# Replacements in a minibinder against MmpR5

The target is the HTH-type transcriptional regulator MmpR5 from Rhodobacterales, possibly one domain of it. All structures and outcomes here are computed predictions, not measurements.

Target sequence: MTDSQRTLRSDFIEMVGLIAQDEGLPRISGRIMGLLLFDGRPYSFGEIAIELRVSRGSISANTRMLSERGVIRKVAKPGDRQDYYQIEDDPYREVLKGVAERSKRNAARIREIEAKIDKADKGRSKRLKDYAGFYEAISKGIGKASST

Starting design: SLEAEARRKRAELLALVAEAEKPGDLSFDDAIYIAQKEDDEEDDDGFGSPEDRARRKAFMKQDPPLTRQLKDALKALWAADERLDQ

Predicted complex (target, then binder):
């Protein structure tokens, strides 16, 4: 890798860290994702530690979180007892699917409560309906984009 | 250059890791775990199986010189990488 490309790799990894942080995720989780995206190959725990200069505990916590969200998956290599991590085959679909499912569930829970309130307060009813509608719009929009 | 220095330190660390792996009991990840551990640091962080923890502990007891070399090599690499990033 040339010096120019090594600088781009570092910049990209840090940028994905900032993107994750802006979205309320740990910066280290974004750096792990950035590393895996840029290099396009599985990385073991020790390889991640070397490349990102991060502690054992941080890697463990952040790889678990990314795996639970469907962004990365654990893979094994024949004859090798180590765990490796790589980007999911379609990580954006799995992430979007999760957001859509949670948004749909949130909307349903809000509507359940709204159905039980006293309808005399039209303001309260409208506020709760609008909030549920917000989550329904998110879920519907993701479902439409994901089906194409 | 700073880049050449970092490459040399990386090669030195990887050679020591390969040496640690030769008996067949210690993995790459185990060697890096050992290299990260401070001498007086608690060994229980939940990484790996009980068998993995036992292997790491046995290695550090059995080969203190190589354990020290691994730790020093990682510190040197991370220091070189830090200088390069500045």

The binder is an 86-residue helical protein. On its helix 2, F28 and I32 lie against target G46 and I50, while D29 hydrogen-bonds to target S44 and the backbone of F45 and G46. Around this centre, binder E3 pairs with target R6, R10 with target E51, D30 and D52 with target R81, and D85 with target R53.

Each candidate is built on the best design so far, called the parent. Replacements always refer to the binder.

## 1. S27→T and K37→L

Together, these replacements are predicted to favor binding. In the loop before helix 2, T27 keeps serine's hydrogen bond and packing with target Q82 and adds packing against target R81, plausibly through its extra methyl group. L37, like the lysine, only grazes target R56. Both carry forward in the new parent, though their contributions cannot be separated.

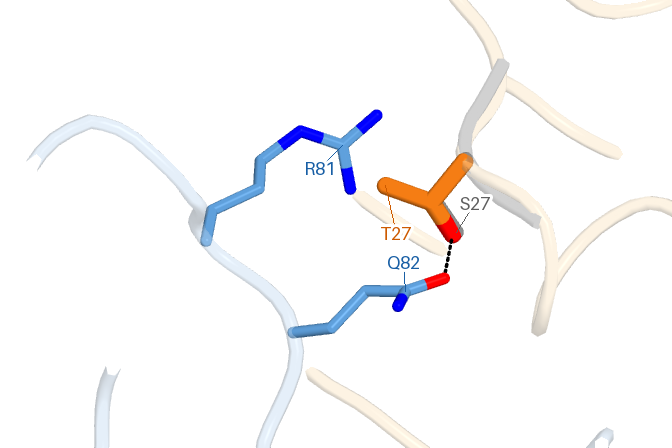
S27→T beside target R81 and Q82, with the old side chain gray, the new one orange and target residues blue. Throughout, dashed lines are the polar contacts of just the one model drawn; only those that persist from model to model count as bonds in the text.

## 2. D29→F, L77→M and E82→Q

We'd expect this candidate to bind far more weakly than the parent, and no reliable complex emerges. L77 and E82 have only marginal contacts to lose, so suspicion falls on D29. Its carboxylate accepts hydrogen bonds from target S44 and the F45 and G46 backbone, which a phenyl ring cannot do.

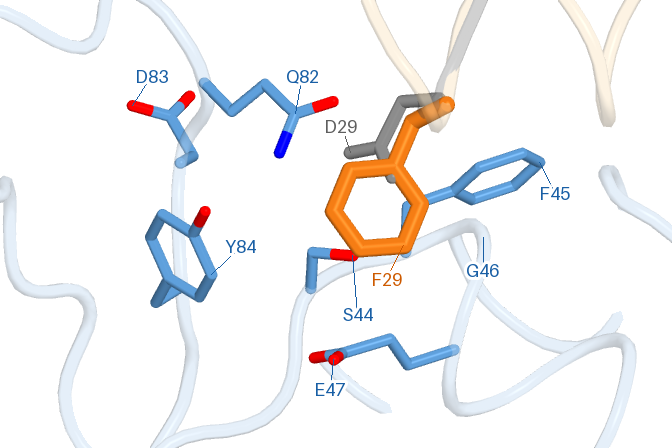
D29→F laid onto the parent's pose, with target S44 through E47 and Q82 through Y84.

## 3. L14→P and D30→N

This pair is modelled to hold the target more loosely. Neutral N30 loses the salt bridge to target R81, and nearby T27 lets go of target Q82. P14 gives up a faint contact with target I50, and proline may also disturb helix 1.

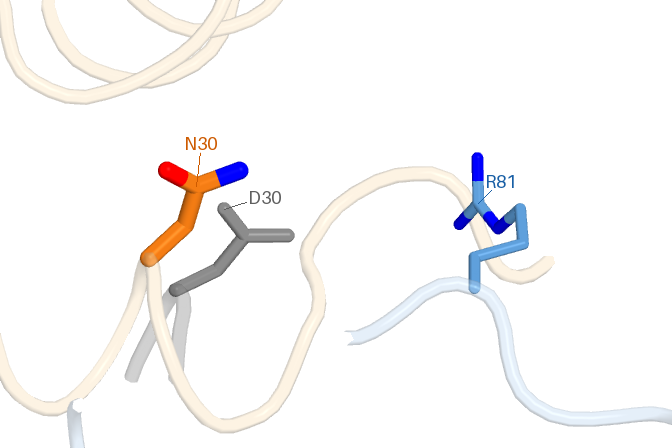
D30→N beside target R81.

## 4. R10→L and D85→E

After these replacements, the target is predicted to be bound less well. On helix 4, E85 preserves the salt bridge to target R53. On helix 1, L10 forfeits the one to target E51 and merely brushes target I50, making position 10 the likelier cause.

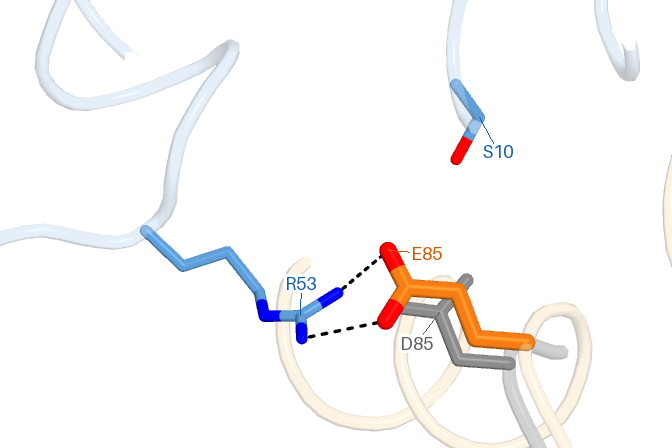
D85→E with target S10 and R53.

## 5. D29→E and R55→K

Computed binding strength shrinks sharply, leaving no trustworthy pose. Both replacements conserve charge, but glutamate's extra methylene may push the carboxylate out of register with target S44, F45 and G46. Shortening R55, which rests against target R81, could also contribute.

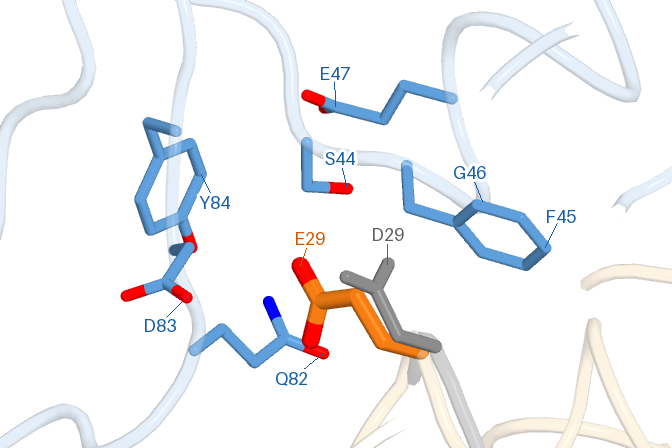
D29→E laid onto the parent's pose, with target S44 through E47 and Q82 through Y84.

## 6. R10→Y and D85→F

This candidate is a weaker predicted binder than the parent. Y10 packs against target I50 and F85 against target S10, but the salt bridges to target E51 and R53 disappear. Aromatic contact seems a poor exchange for these charge pairs.

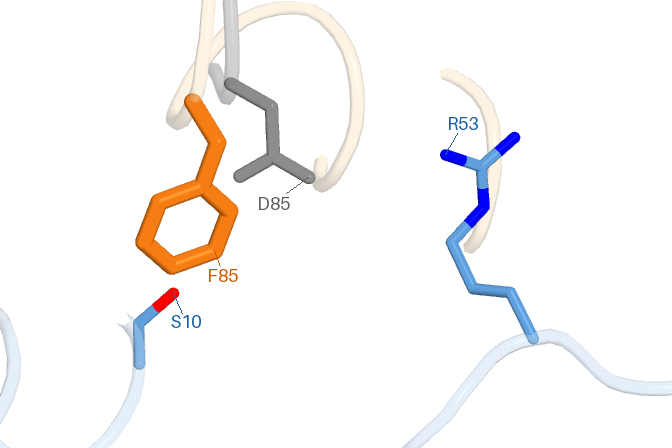
D85→F with target S10 and R53.

## 7. R10→M and E82→R

These replacements disfavor binding in the prediction. M10 leans on target I50 instead of pairing with target E51, and binder L13 loses its own contact with I50. R82 remains at the fringe of target R53. Every uncharged residue tried at position 10 accompanies a decline, though always alongside another replacement.

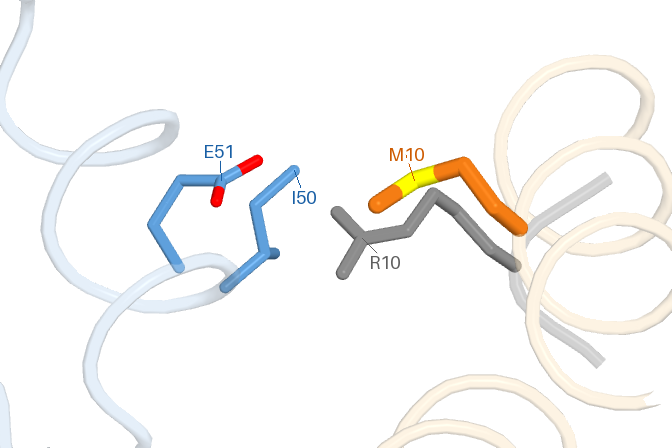
R10→M with target I50 and E51.

## 8. Q36→L and A54→E

Here we'd expect stronger binding than the parent's. On helix 2, Q36 lies against target S55 and R56 and hydrogen-bonds to the R56 backbone. L36 gives up that bond and packs against target F45 and R56, and binder L37 now packs against R56 too. Nonpolar contact with the ring and the arginine's aliphatic stem probably helps, as E54 makes no lasting target contact. Both replacements enter the parent.

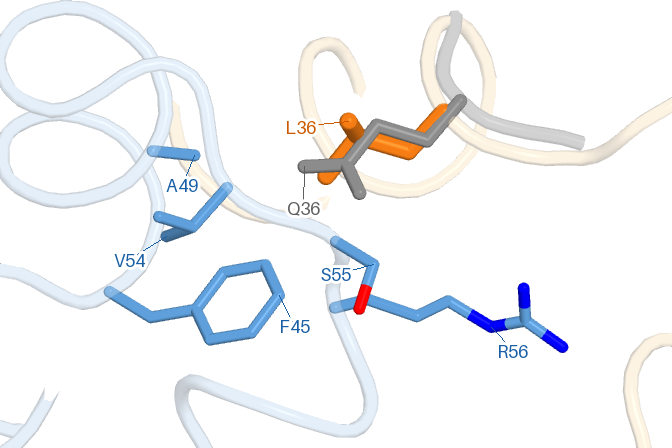
Q36→L with target F45, A49, V54, S55 and R56.

## 9. R10→K and F47→L

This candidate is modelled to bind about as tightly as the parent. K10 retains the salt bridge to target E51, and loop residue L47 still packs against target F45. Positive charge and a hydrophobic side chain, respectively, appear sufficient. Neither replacement is kept.

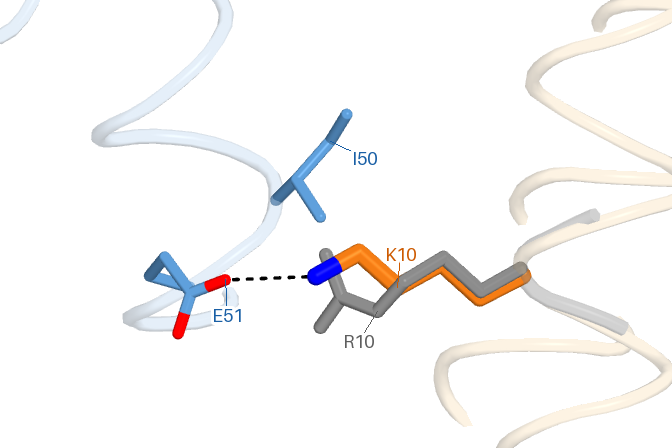
R10→K with target I50 and E51.

## 10. L14→Y, P23→K and T67→V

With these changes, the target is predicted to be bound better than by the parent. Y14 reaches from helix 1 to pack against target I50, where leucine has no stable contact. Binder D25 also gains a salt bridge to target R81. K23 and V67 make no persistent target contact but may act through the fold, so tyrosine cannot take sole credit. All three carry forward.

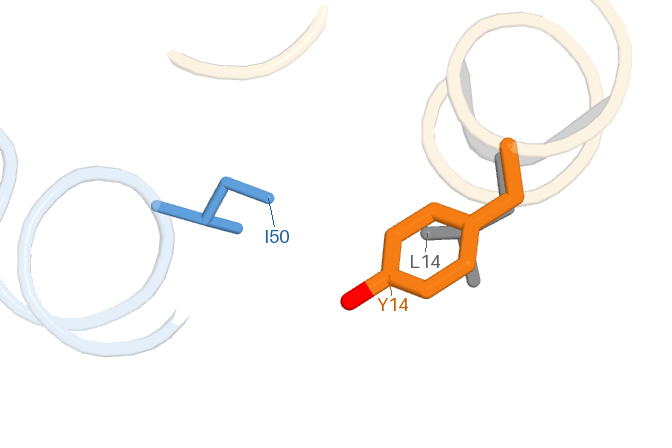
L14→Y beside target I50.

## 11. R10→K and I32→E

Predicted binding falls steeply, and the complex has no dependable pose. K10 is tolerated in candidate 9, which points to E32. Isoleucine here covers target G46 and I50, and burying a carboxylate against that nonpolar surface is likely costly.

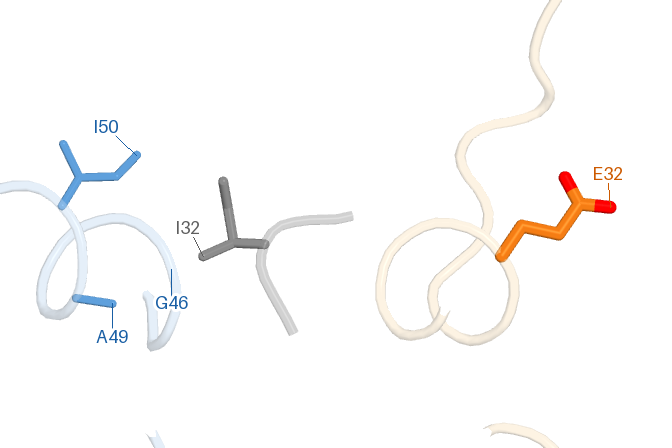
I32→E laid onto the parent's pose, with target G46, A49 and I50.

## 12. F28→T, D30→S and L74→E

This candidate is a much weaker binder by computation, with no convincing placement on the target. Threonine is probably too small to replace the F28 ring across target G46, E47 and I50. In this parent, D30 only skims target R81 and L74 only skims target I50, although a charge at position 74 could also unsettle the binder's fold.

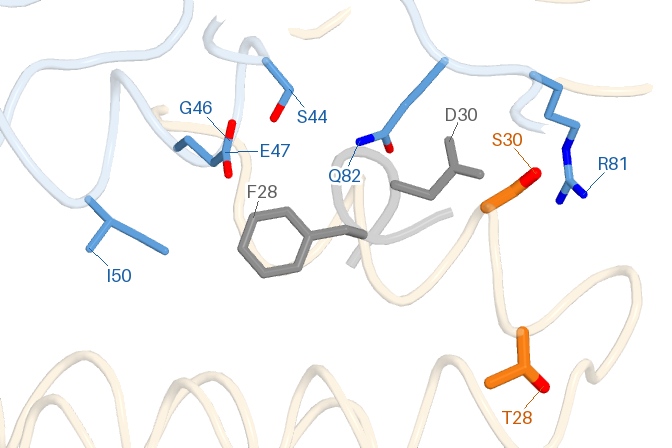
F28→T and D30→S laid onto the parent's pose, with target S44, G46, E47, I50, R81 and Q82.

## 13. E3→L and L77→V

These replacements have a roughly neutral influence on predicted binding. L3 drops the salt bridge to target R6 but also removes a like-charge approach to target D3, and the effects may cancel. V77 stays at the margin of target I50. The parent is unchanged.

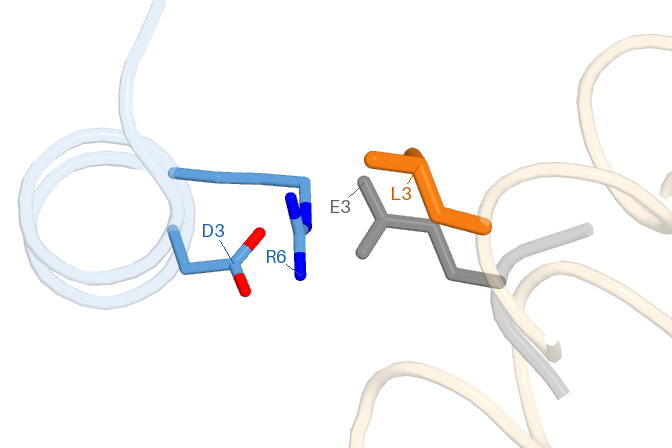
E3→L with target D3 and R6.

## 14. Y33→F, L36→Y and L74→I

We'd expect binding far weaker than the parent's. F33 maintains packing with target F45 and R56, and I74 loses only a glancing contact with target I50. Y36 leaves target F45 and R56, packing on target A49 and hydrogen-bonding to the A49 and V54 backbone. These new bonds may not repay the loss of leucine's fit.

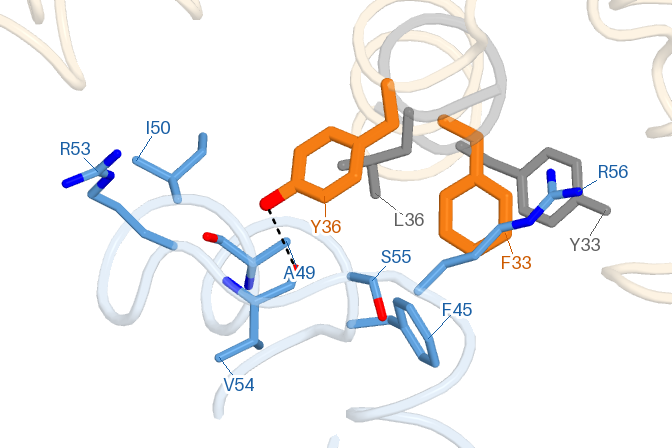
L36→Y and Y33→F with target F45, A49, I50 and R53 through R56.

## 15. I32→T, D45→E and D81→F

The modelled grip on the target loosens. T32 still touches target G46 and I50, but with a smaller, more polar side chain. In the loop, E45 loses aspartate's salt bridge to target R56. F81 gains packing and binder E82 a salt bridge with target R53, apparently too little to compensate.

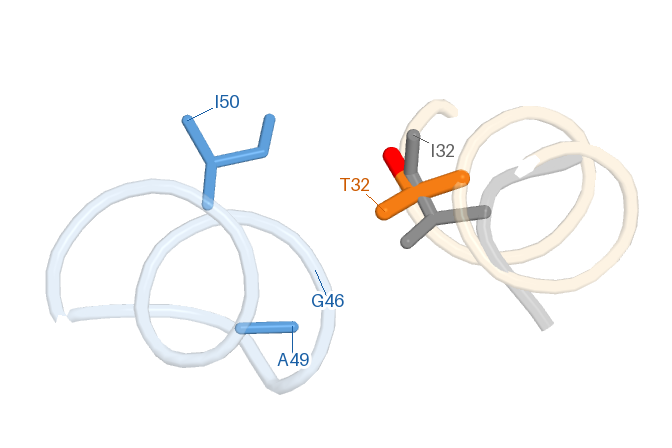
I32→T with target G46, A49 and I50.

## 16. E3→K, L36→Y and D81→L

Following these replacements, the target should be bound far worse, according to the prediction. K3 swaps partners, pairing with target D3 while approaching the like-charged R6. L81 makes only slight contacts with target I50 and R53. Y36 packs against target A49 and V54 through R56 and forms backbone hydrogen bonds, but again abandons target F45. Its presence in candidate 14 as well suggests that tyrosine fits this site poorly.

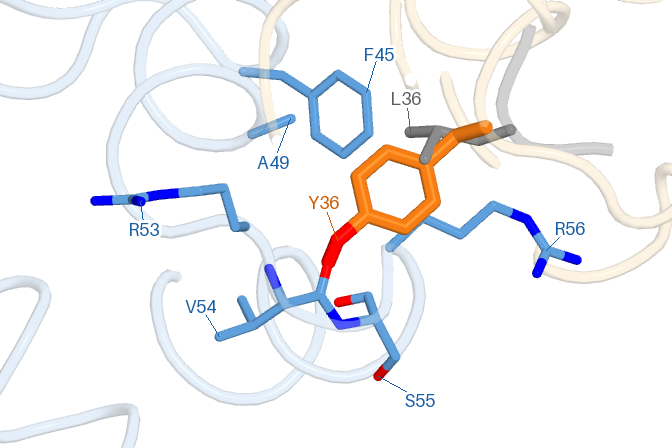
L36→Y with target F45, A49 and R53 through R56.

## 17. E41→D and F47→G

The expected strength of binding shrinks. Both positions lie in the loop after helix 2. D41 keeps the salt bridge to target R56, whereas G47 has no side chain to lay against target F45. Since leucine is tolerated at position 47, lost packing or added flexibility is the likely explanation.

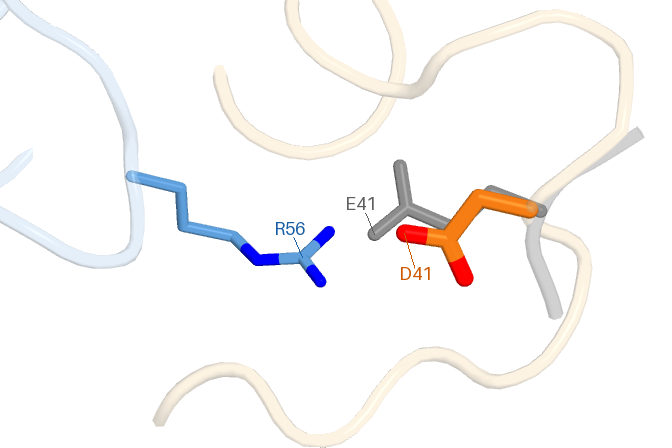
E41→D beside target R56.

## 18. T27→I and R55→A

This candidate is predicted to be a far weaker binder than the parent. I27 lacks the hydroxyl that bonds to target Q82 and scarcely reaches target R81. On helix 3, A55 loses arginine's packing against R81, so removing a like charge brings no evident rescue. Binder D25 also loses its salt bridge and backbone hydrogen bond to R81, suggesting that this whole patch loosens.

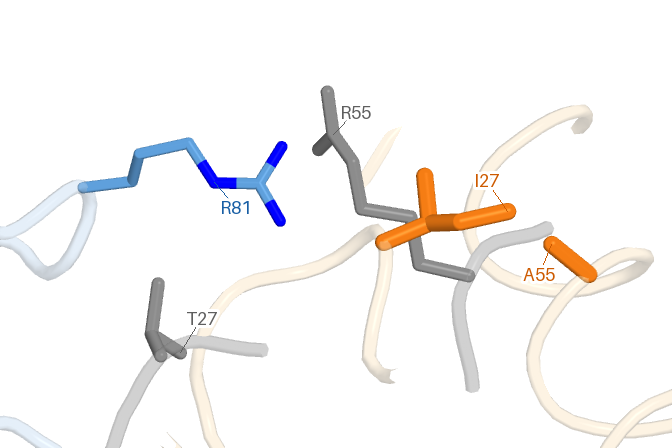
T27→I and R55→A beside target R81, with the parent laid onto the new pose.

## The best design

Candidate 10 is the best overall, combining L14→Y, P23→K, S27→T, Q36→L, K37→L, A54→E and T67→V. It is predicted to bind far better than the starting design, with a confidently modelled interface.

Final sequence: SLEAEARRKRAELYALVAEAEKKGDLTFDDAIYIALLEDDEEDDDGFGSPEDRERRKAFMKQDPPLVRQLKDALKALWAADERLDQ

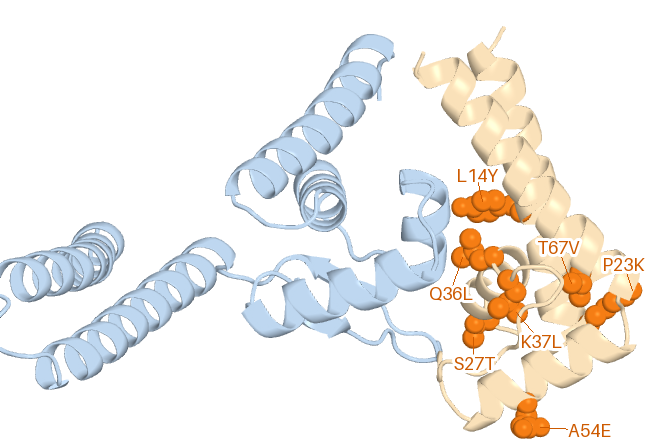
The whole final complex, with the target pale blue, the binder pale orange and side chains that differ from the start as orange spheres.

## What this target wants

These preferences are inferred from replacements made in groups. At the centre, the predictions favor a short carboxylate at binder position 29, facing target S44 and the F45 and G46 backbone. They favor hydrophobic cover for target G46 and I50 from F28 and I32, with Y14 extending it over I50. Target F45 suits Y33, leucine at position 36, and phenylalanine or leucine at position 47.

At the rim, they favor arginine or lysine at position 10 for target E51, and acidic partners for the target's arginines: D25 and D52 for R81, E41 and D45 for R56, and D85 for R53. Threonine at position 27 and arginine at position 55 complete the patch at target R81 and Q82. Positions 3 and 77 appear more forgiving.

The predictions argue against enlarging D29, shrinking F28, making position 32 polar or charged, placing tyrosine at 36 or glycine at 47, and trading the salt bridge at position 10 for hydrophobic contact.